# Tuning a nanobody against guanylate kinase

The target is guanylate kinase, the enzyme that phosphorylates GMP to GDP.

Target sequence: MTKQGRVFVICGAAGSGKTTVARYLCEQFHLHRVITHTTRLPRPGERDGVDYHFETAQSMAKLHLLEAVTYDQARYGSSLEGLAEGWQQGQDDVIVLDTKGAVTYHQQLGSRVTIIFLTVSKLAALAHRMAGRGDDRSAIAARLQSPEYQRDLHLPAELRGIAQVVTNDDWAATTKHLQQIVGKTVTD

Starting nanobody: QLQLVESGGGLVQAGGSMRLSCAASGTVVLIGAGWHRQAPGKQRELVARIVFGRLDYDDSVKGRFTISRDNTKNTVYLQMNSLKVEDTAVYYCAAEFLTLKNGKLEELDYWGQGTQVTVSS

Structure prediction before any mutation:
């Protein structure tokens, strides 16, 4: 019987630890970090097939995009082709998405998707984590009030009872919870 | 439009080598492929398969046949070495694809038309 490729979607507000969790899952469970697509030009130091697949409008149109957005006049998105890069090597995938992207993945991919929604017990912890990265206090305050941030603070109704909610207050507890969610899918 | 193109095959002396290929055209994502063979008077049997990076070989071909994939071309190869007369058969490529239709993931299974391999003594 053909193995069903899986994808673990990490979503949640900025400061909730999405990147740290995604890195942990790649390292601990040998998951493949999905490389997404953009139509913007590479910045100095970025490499095609590593940071993004850098696309033209024409090459992007040939992809089976699962979700896409336009930002600063460029398109960004993830694709079935990007997921297959890991699956073809025998790895399950991990990807960081906003909550809208997580809903779309659930709707399009069904049982192949595990949604991990990261949260924290207190909003002050998010601000503290942003400040520790060197963000300015006024920029942090503006970020916390933005519509995009407020959207990603809350589990969408479409994912209620579906998403695995992980409270990332204490790393030791977080990793135990992540191991319960991911561990059995990787041991075989 | 999806097309599955087989190539290779033909006549070869025992002890020789041959490579079969199976290529998908079109905008699809190949997730698994393999070859089955059918000798005269026999049932079709699995020869080799690669699915999600896992390799599976029939015992009769282990060590002699190698299946491999070129992900950039959606192509799978079967390298057949140390061929024996009993390897004579029609070889069928079988492929599994993913695509998106109406915003939903679909799995598609295709079989090739078959390629004759004849090993002479």
């Amino acid at each position: 019987m053909t193995k069903q490729g899986r994808v673990f979607v990490i979503c949640g507000a900025a400061g909730s630890g999405k990147t740290t969790v995604a890195r942990y899952l790649c390292e601990q469970f040998h998951l493949h970090r999905v490389i997404t697509h953009t139509t913007r030009l590479p910045r100095p130091g970025e490499r095609d097939g590593v940071d993004y697949h850098f696309e033209t409008a024409q090459s992007m149109a040939k992809l089976h995009l699962l979700e896409a957005v336009t930002y600063d006049q460029a398109r960004y998105g993830s694709s079935l082709e990007g997921l297959a890069e890991g699956w073809q090597q025998g790895q399950d995938d991990v990807i960081v998405l906003d909550t809208k992207g997580a809903v779309t993945y659930h709707q399009q991919l069904g049982s192949r998707v595990t949604i991990i929604f990261l949260t924290v017990s207190k909003l002050a912890a998010l601000a503290h984590r942003m400040a520790g990265r060197g963000d300015d206090r006024s920029a942090i305050a503006a970020r916390l009030q933005s519509p995009e941030y407020q959207r990603d603070l809350h589990l969408p109704a479409e994912l209620r009872g579906i998403a695995q909610v992980v409270t990332n207050d204490d790393w030791a507890a977080t990793t135990k919870h992540l191991q319960q969610i991911v561990g059995k899918t990787v041991t075989d | 439009q999806l097309q599955l193109v087989e190539s290779g095959g033909g006549l070869v002396q025992a002890g020789g080598s041959m490579r079969l290929s199976c290529a998908a055209s079109g905008t699809v994502v190949l997730i698994g492929a393999g070859w089955h063979r059918q000798a005269p008077g026999k049932q079709r049997e699995l020869v080799a398969r690669i699915v999600f990076g896992r390799l599976d070989y029939d015992d009769s071909v282990k060590g002699r046949f190698t299946i491999s994939r070129d992900n950039t071309k959606n192509t799978v190869y079967l390298q057949m070495n140390s061929l024996k007369v009993e390897d004579t058969a029609v070889y069928y490529c079988a492929a599994e694809f993913l695509t998106l239709k109406n915003g939903k993931l679909e799995e598609l299974d295709y079989w090739g038309q078959g390629t004759q391999v004849t090993v002479s003594s």

Numbering is sequential along each chain, not an antibody scheme. The target site combines helical residues, including L80, W87, Q88, Q108 and L109, with strand residue L66 and loops carrying T2, H64, G90 and R112. All structures and binding effects here are computed predictions, not measurements. Each step mutates the best design so far, called the parent.

## Step 1: V29M and E107W

The predicted verdict on V29M with E107W is a severely impaired binder. In the parent, CDR1's V29 rests against target L80 and E81, while CDR3's E107 forms a salt bridge with target R112. The variant cannot be placed reliably. Added bulk or the lost charge could be responsible, and neither mutation is kept.

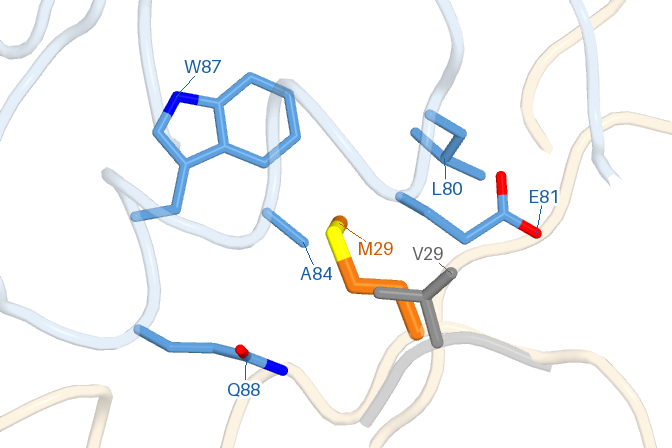
V29M overlaid on the parent's pose near target L80 and E81, with the old side chain gray, the new one orange and target residues blue. Dashes in these pictures mark polar contacts in a single prediction; the text counts only contacts that most of the models share.

## Step 2: L100F and E107Q

After L100F and E107Q, modelled binding hardly moves. In CDR3, F100 keeps leucine's contact with target L66 but trades H64 for Q108, and neutral Q107 only grazes target R112. Binder V29 gains target H64, while framework R69 loses its hydrogen bond to target Q88. The salt bridge may be dispensable or its loss offset. The parent stays.

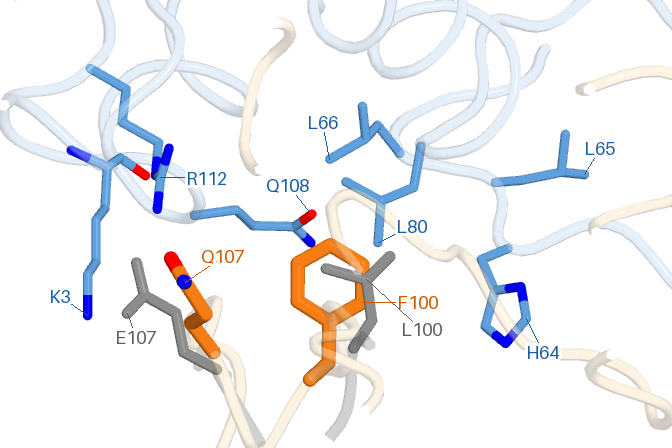
L100F and E107Q with target H64, L66, Q108 and R112.

## Step 3: L30H and L105F

With L30H and L105F, the nanobody is expected to bind far worse. The parent's L30 backbone, in CDR1, hydrogen-bonds to target Q88. CDR3's L105 nestles among target L80, L109 and R112 and pairs backbones with Q108. No dependable pose emerges. Phenylalanine may crowd that patch, but either mutation could be at fault, and both are dropped.

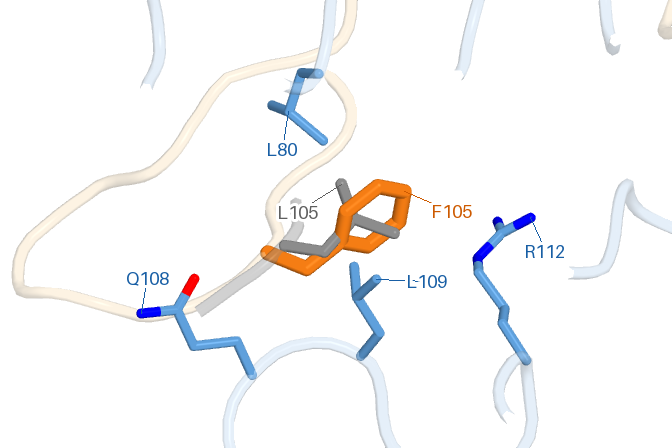
L105F with target L80, Q108, L109 and R112.

## Step 4: F52L and L98R

For F52L with L98R, the computed call is greatly weakened binding. CDR2's F52 lies against target K3, G5 and W87 in the parent, and CDR3's L98 against target L80 and W87. The variant has no convincing placement and is discarded. A charge on that hydrophobic surface is a plausible cause, though it is not tested alone.

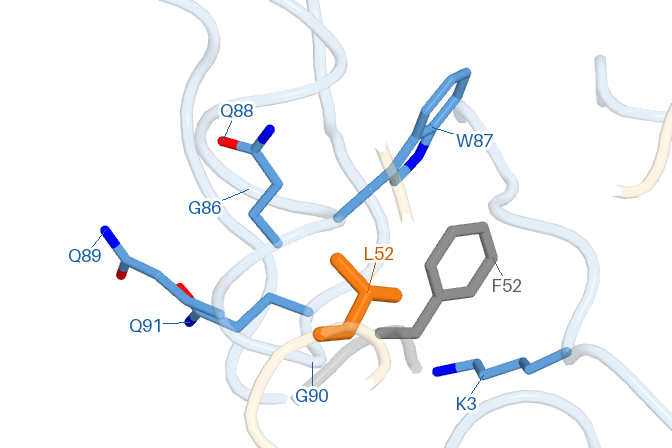
F52L overlaid on the parent's pose near target K3, W87 and G90.

## Step 5: I31M and F52G

With I31M and F52G built in, the target is predicted to find a tighter partner. CDR1's I31 makes no consistent contact, whereas the longer, flexible methionine reaches target W87. G52 gives up the ring's contacts but keeps the backbone hydrogen bond to target G90, and binder E96 gains target M1. Methionine may take over the job of covering W87. Both mutations enter the parent.

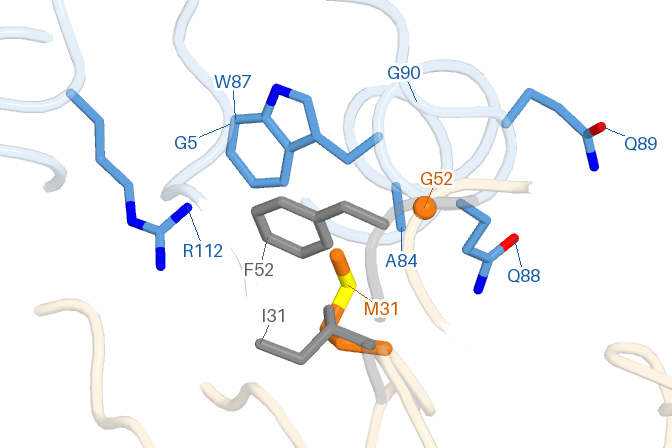
F52G and I31M with target G5, W87 and G90.

## Step 6: L105I

L105I is predicted to be a wash. Isoleucine retains leucine's contacts with target L80, L109 and R112 and the backbone bond to Q108, and adds W87. The patch seems to accept either aliphatic shape. The parent keeps L105.

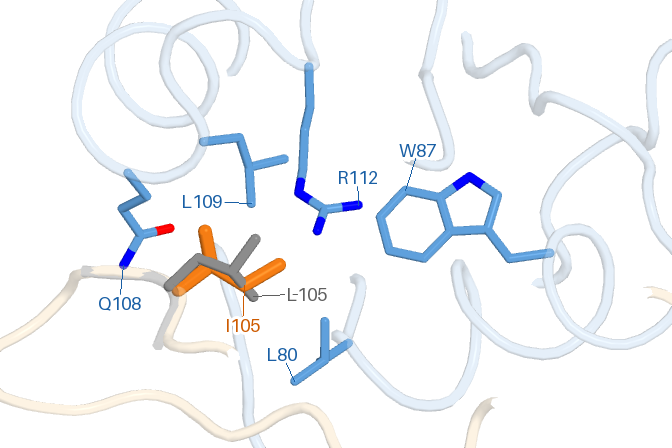
L105I with target L80, W87, L109 and R112.

## Step 7: G103V and K104Q

The modelled verdict on G103V with K104Q is a much poorer binder. Both original CDR3 residues merely brush target Q107 and Q108, yet the variant finds no reliable pose. Glycine may permit a turn that branched valine resists, although losing lysine could also matter. The parent stands.

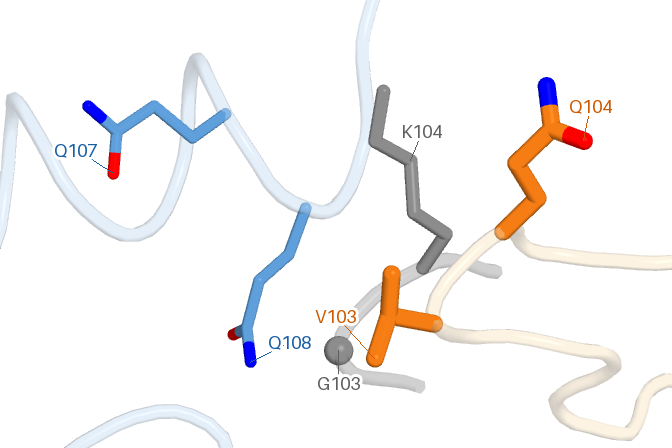
K104Q and G103V overlaid on the parent's pose beside target Q107 and Q108.

## Step 8: L108F

After L108F, computed binding stays about level. Neither side chain at this CDR3 position holds a target contact, so the ring apparently has nothing to grip. Binder E96 gains a hydrogen bond to the target's M1 backbone, without evident benefit. The mutation is not kept.

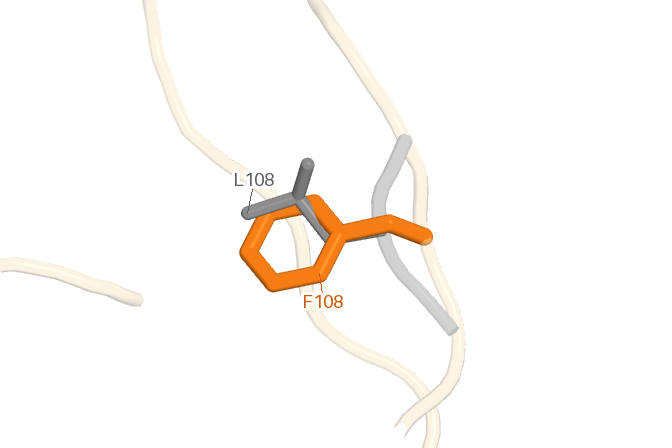
L108F, with no target residue close enough to draw.

## Step 9: L98F and K104R

If L98F and K104R are made, the nanobody is expected to bind about equally well. F98 preserves leucine's contacts with target L80 and W87 and adds R112, suggesting room for a larger hydrophobe. R104, like lysine, only skims target Q107 and Q108. Binder E107 gains a salt bridge to target K3, but the parent is unchanged.

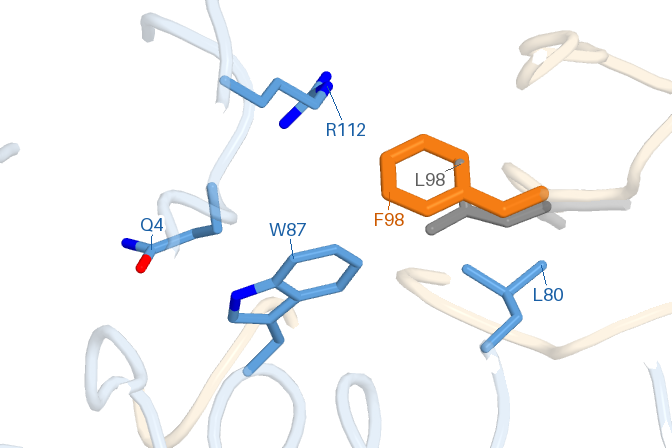
L98F with target L80, W87 and R112.

## Step 10: R54K

For R54K, the predicted call is improved binding. Neither residue at this CDR2 position consistently touches the target, so the contacts do not explain the gain. K54 joins the parent.

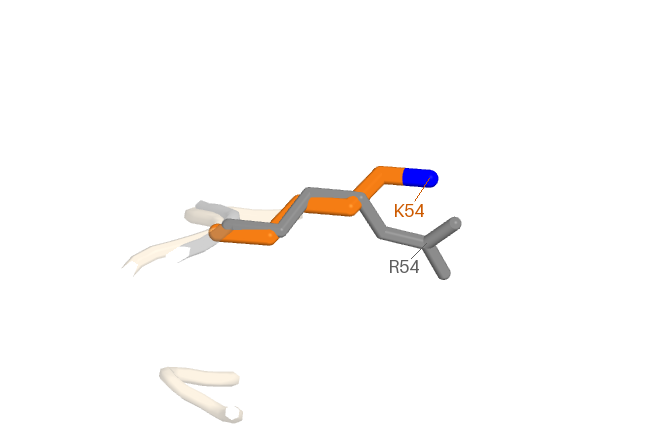
R54K, with no target residue near enough to show.

## Step 11: L30S and G103R

With L30S and G103R, the target is expected to find a far looser partner. The parent's L30 bonds to target Q88 through its backbone, and G103 grazes target Q107 and Q108. The variant cannot be positioned with confidence and is dropped. Both positions have now failed twice, perhaps because they shape their loops, but always alongside another mutation.

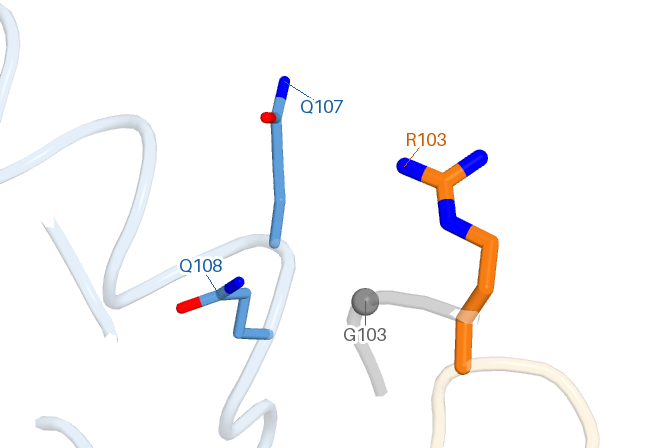
G103R overlaid on the parent's pose beside target Q107 and Q108.

## Step 12: V28N and M31W

V28N with M31W is predicted to be a large setback. Binder position 28 still brushes target H64, and W31, like methionine, contacts target W87. However, binder T27 and T99 lose their hydrogen bonds to target H64, and E96 leaves target M1. The bulky indole may shift the nanobody on the site. Neither mutation is kept.

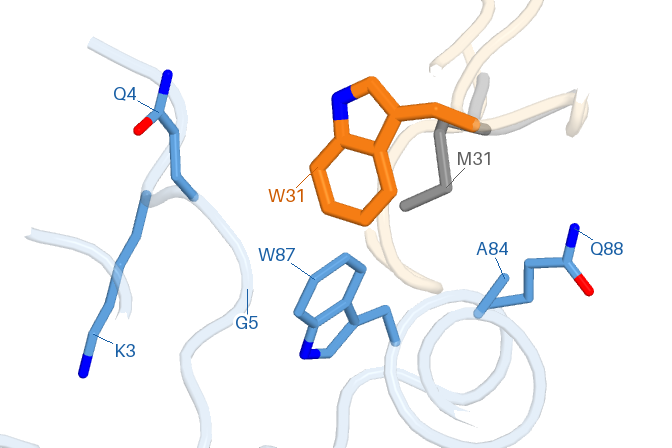
M31W with target A84, W87 and Q88.

## Step 13: G52R and D109H

The computed verdict on G52R with D109H is an improved binder. R52 keeps glycine's backbone bond to target G90 and adds a salt bridge to target D92, hydrogen bonds to the K3 and G90 backbones, and packing against T2 and G90. Binder M31 gains target Q88, while E96 loses target M1. CDR3 position 109 has no lasting contact either way, so arginine's fit to these polar loops is the likelier explanation, though unproven. Both carry forward.

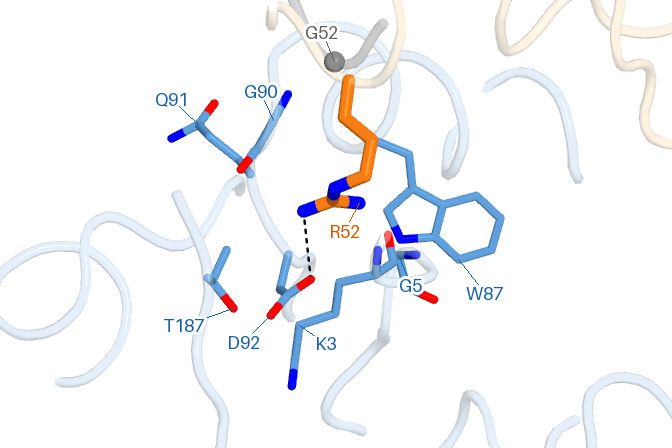
G52R with target K3, G90 and D92.

## Step 14: G32N and F97L

After G32N and F97L, modelled binding moves upward. CDR1's N32 just reaches target T2, where glycine has no stable contact, and CDR3 position 97 engages the target in neither form. That hardly explains the gain, which may be indirect. Both enter the parent.

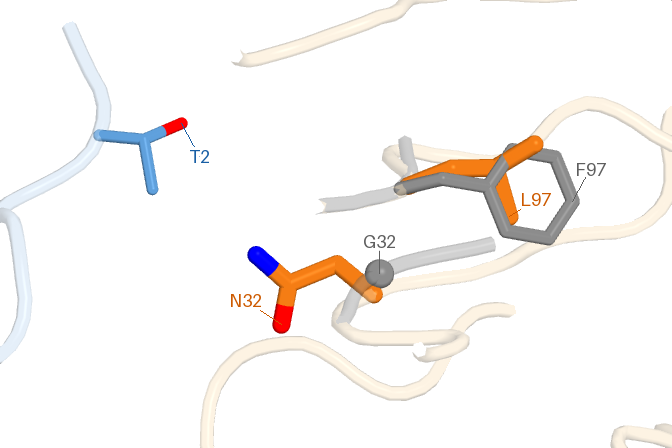
G32N and F97L with target T2.

## Step 15: G53K and E107G

With G53K and E107G, the nanobody is expected to bind worse. In CDR2, K53 leans on target Q89 but loses glycine's backbone bond to Q88, and neighbouring R52 loses its hydrogen bonds to target G90. G107 forfeits glutamate's hydrogen bond to target Q4 and salt bridge to R112. New contacts from framework R69 and N71 to target Q88 apparently cannot compensate, and the parent stays.

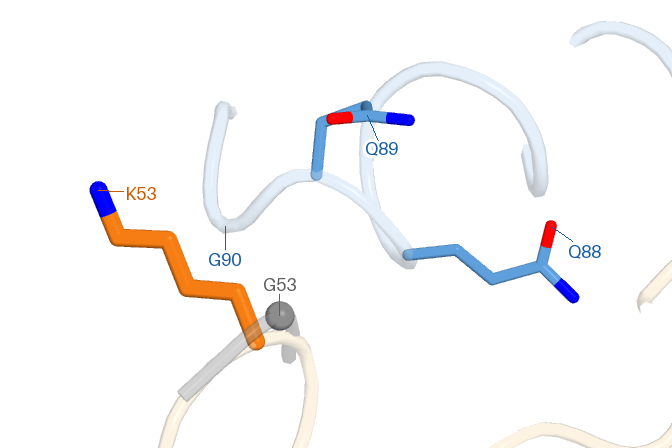
G53K with target Q88, Q89 and G90.

## What this target wants

The best design comes from step 14 and carries I31M, G32N, F52R, R54K, F97L and D109H. It is predicted to bind far better than the start, with a confidently modelled interface.

Final sequence: QLQLVESGGGLVQAGGSMRLSCAASGTVVLMNAGWHRQAPGKQRELVARIVRGKLDYDDSVKGRFTISRDNTKNTVYLQMNSLKVEDTAVYYCAAELLTLKNGKLEELHYWGQGTQVTVSS

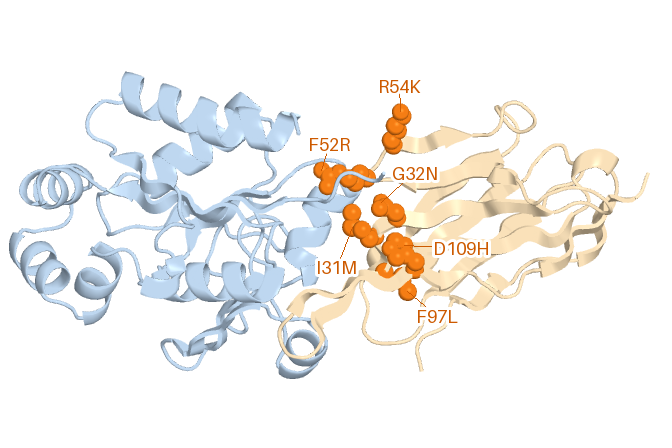
The final complex, with the target pale blue, the binder pale orange and side chains that differ from the start as orange spheres.

The predictions favor hydrophobic cover over target L80, W87 and L109, supplied by binder V29, M31, L98 and L105. Phenylalanine appears tolerated at 98, and isoleucine at 105. Around that patch they favor polar partners: arginine at binder 52 for target G90 and D92, backbone bonds from binder L30 and G53 to target Q88, and hydrogen bonds from binder T27 and T99 to target H64. Binder E107 pairs with target R112, although glutamine appears tolerable. Lysine is preferred to arginine at binder 54 for no visible reason.

The predictions argue against replacing binder L30, G53 or G103, putting a charge at 98, or adding large aromatics at 31, 105 or 107. Each of these warnings comes from paired mutations, so treat the individual substitutions as suspects rather than proven causes.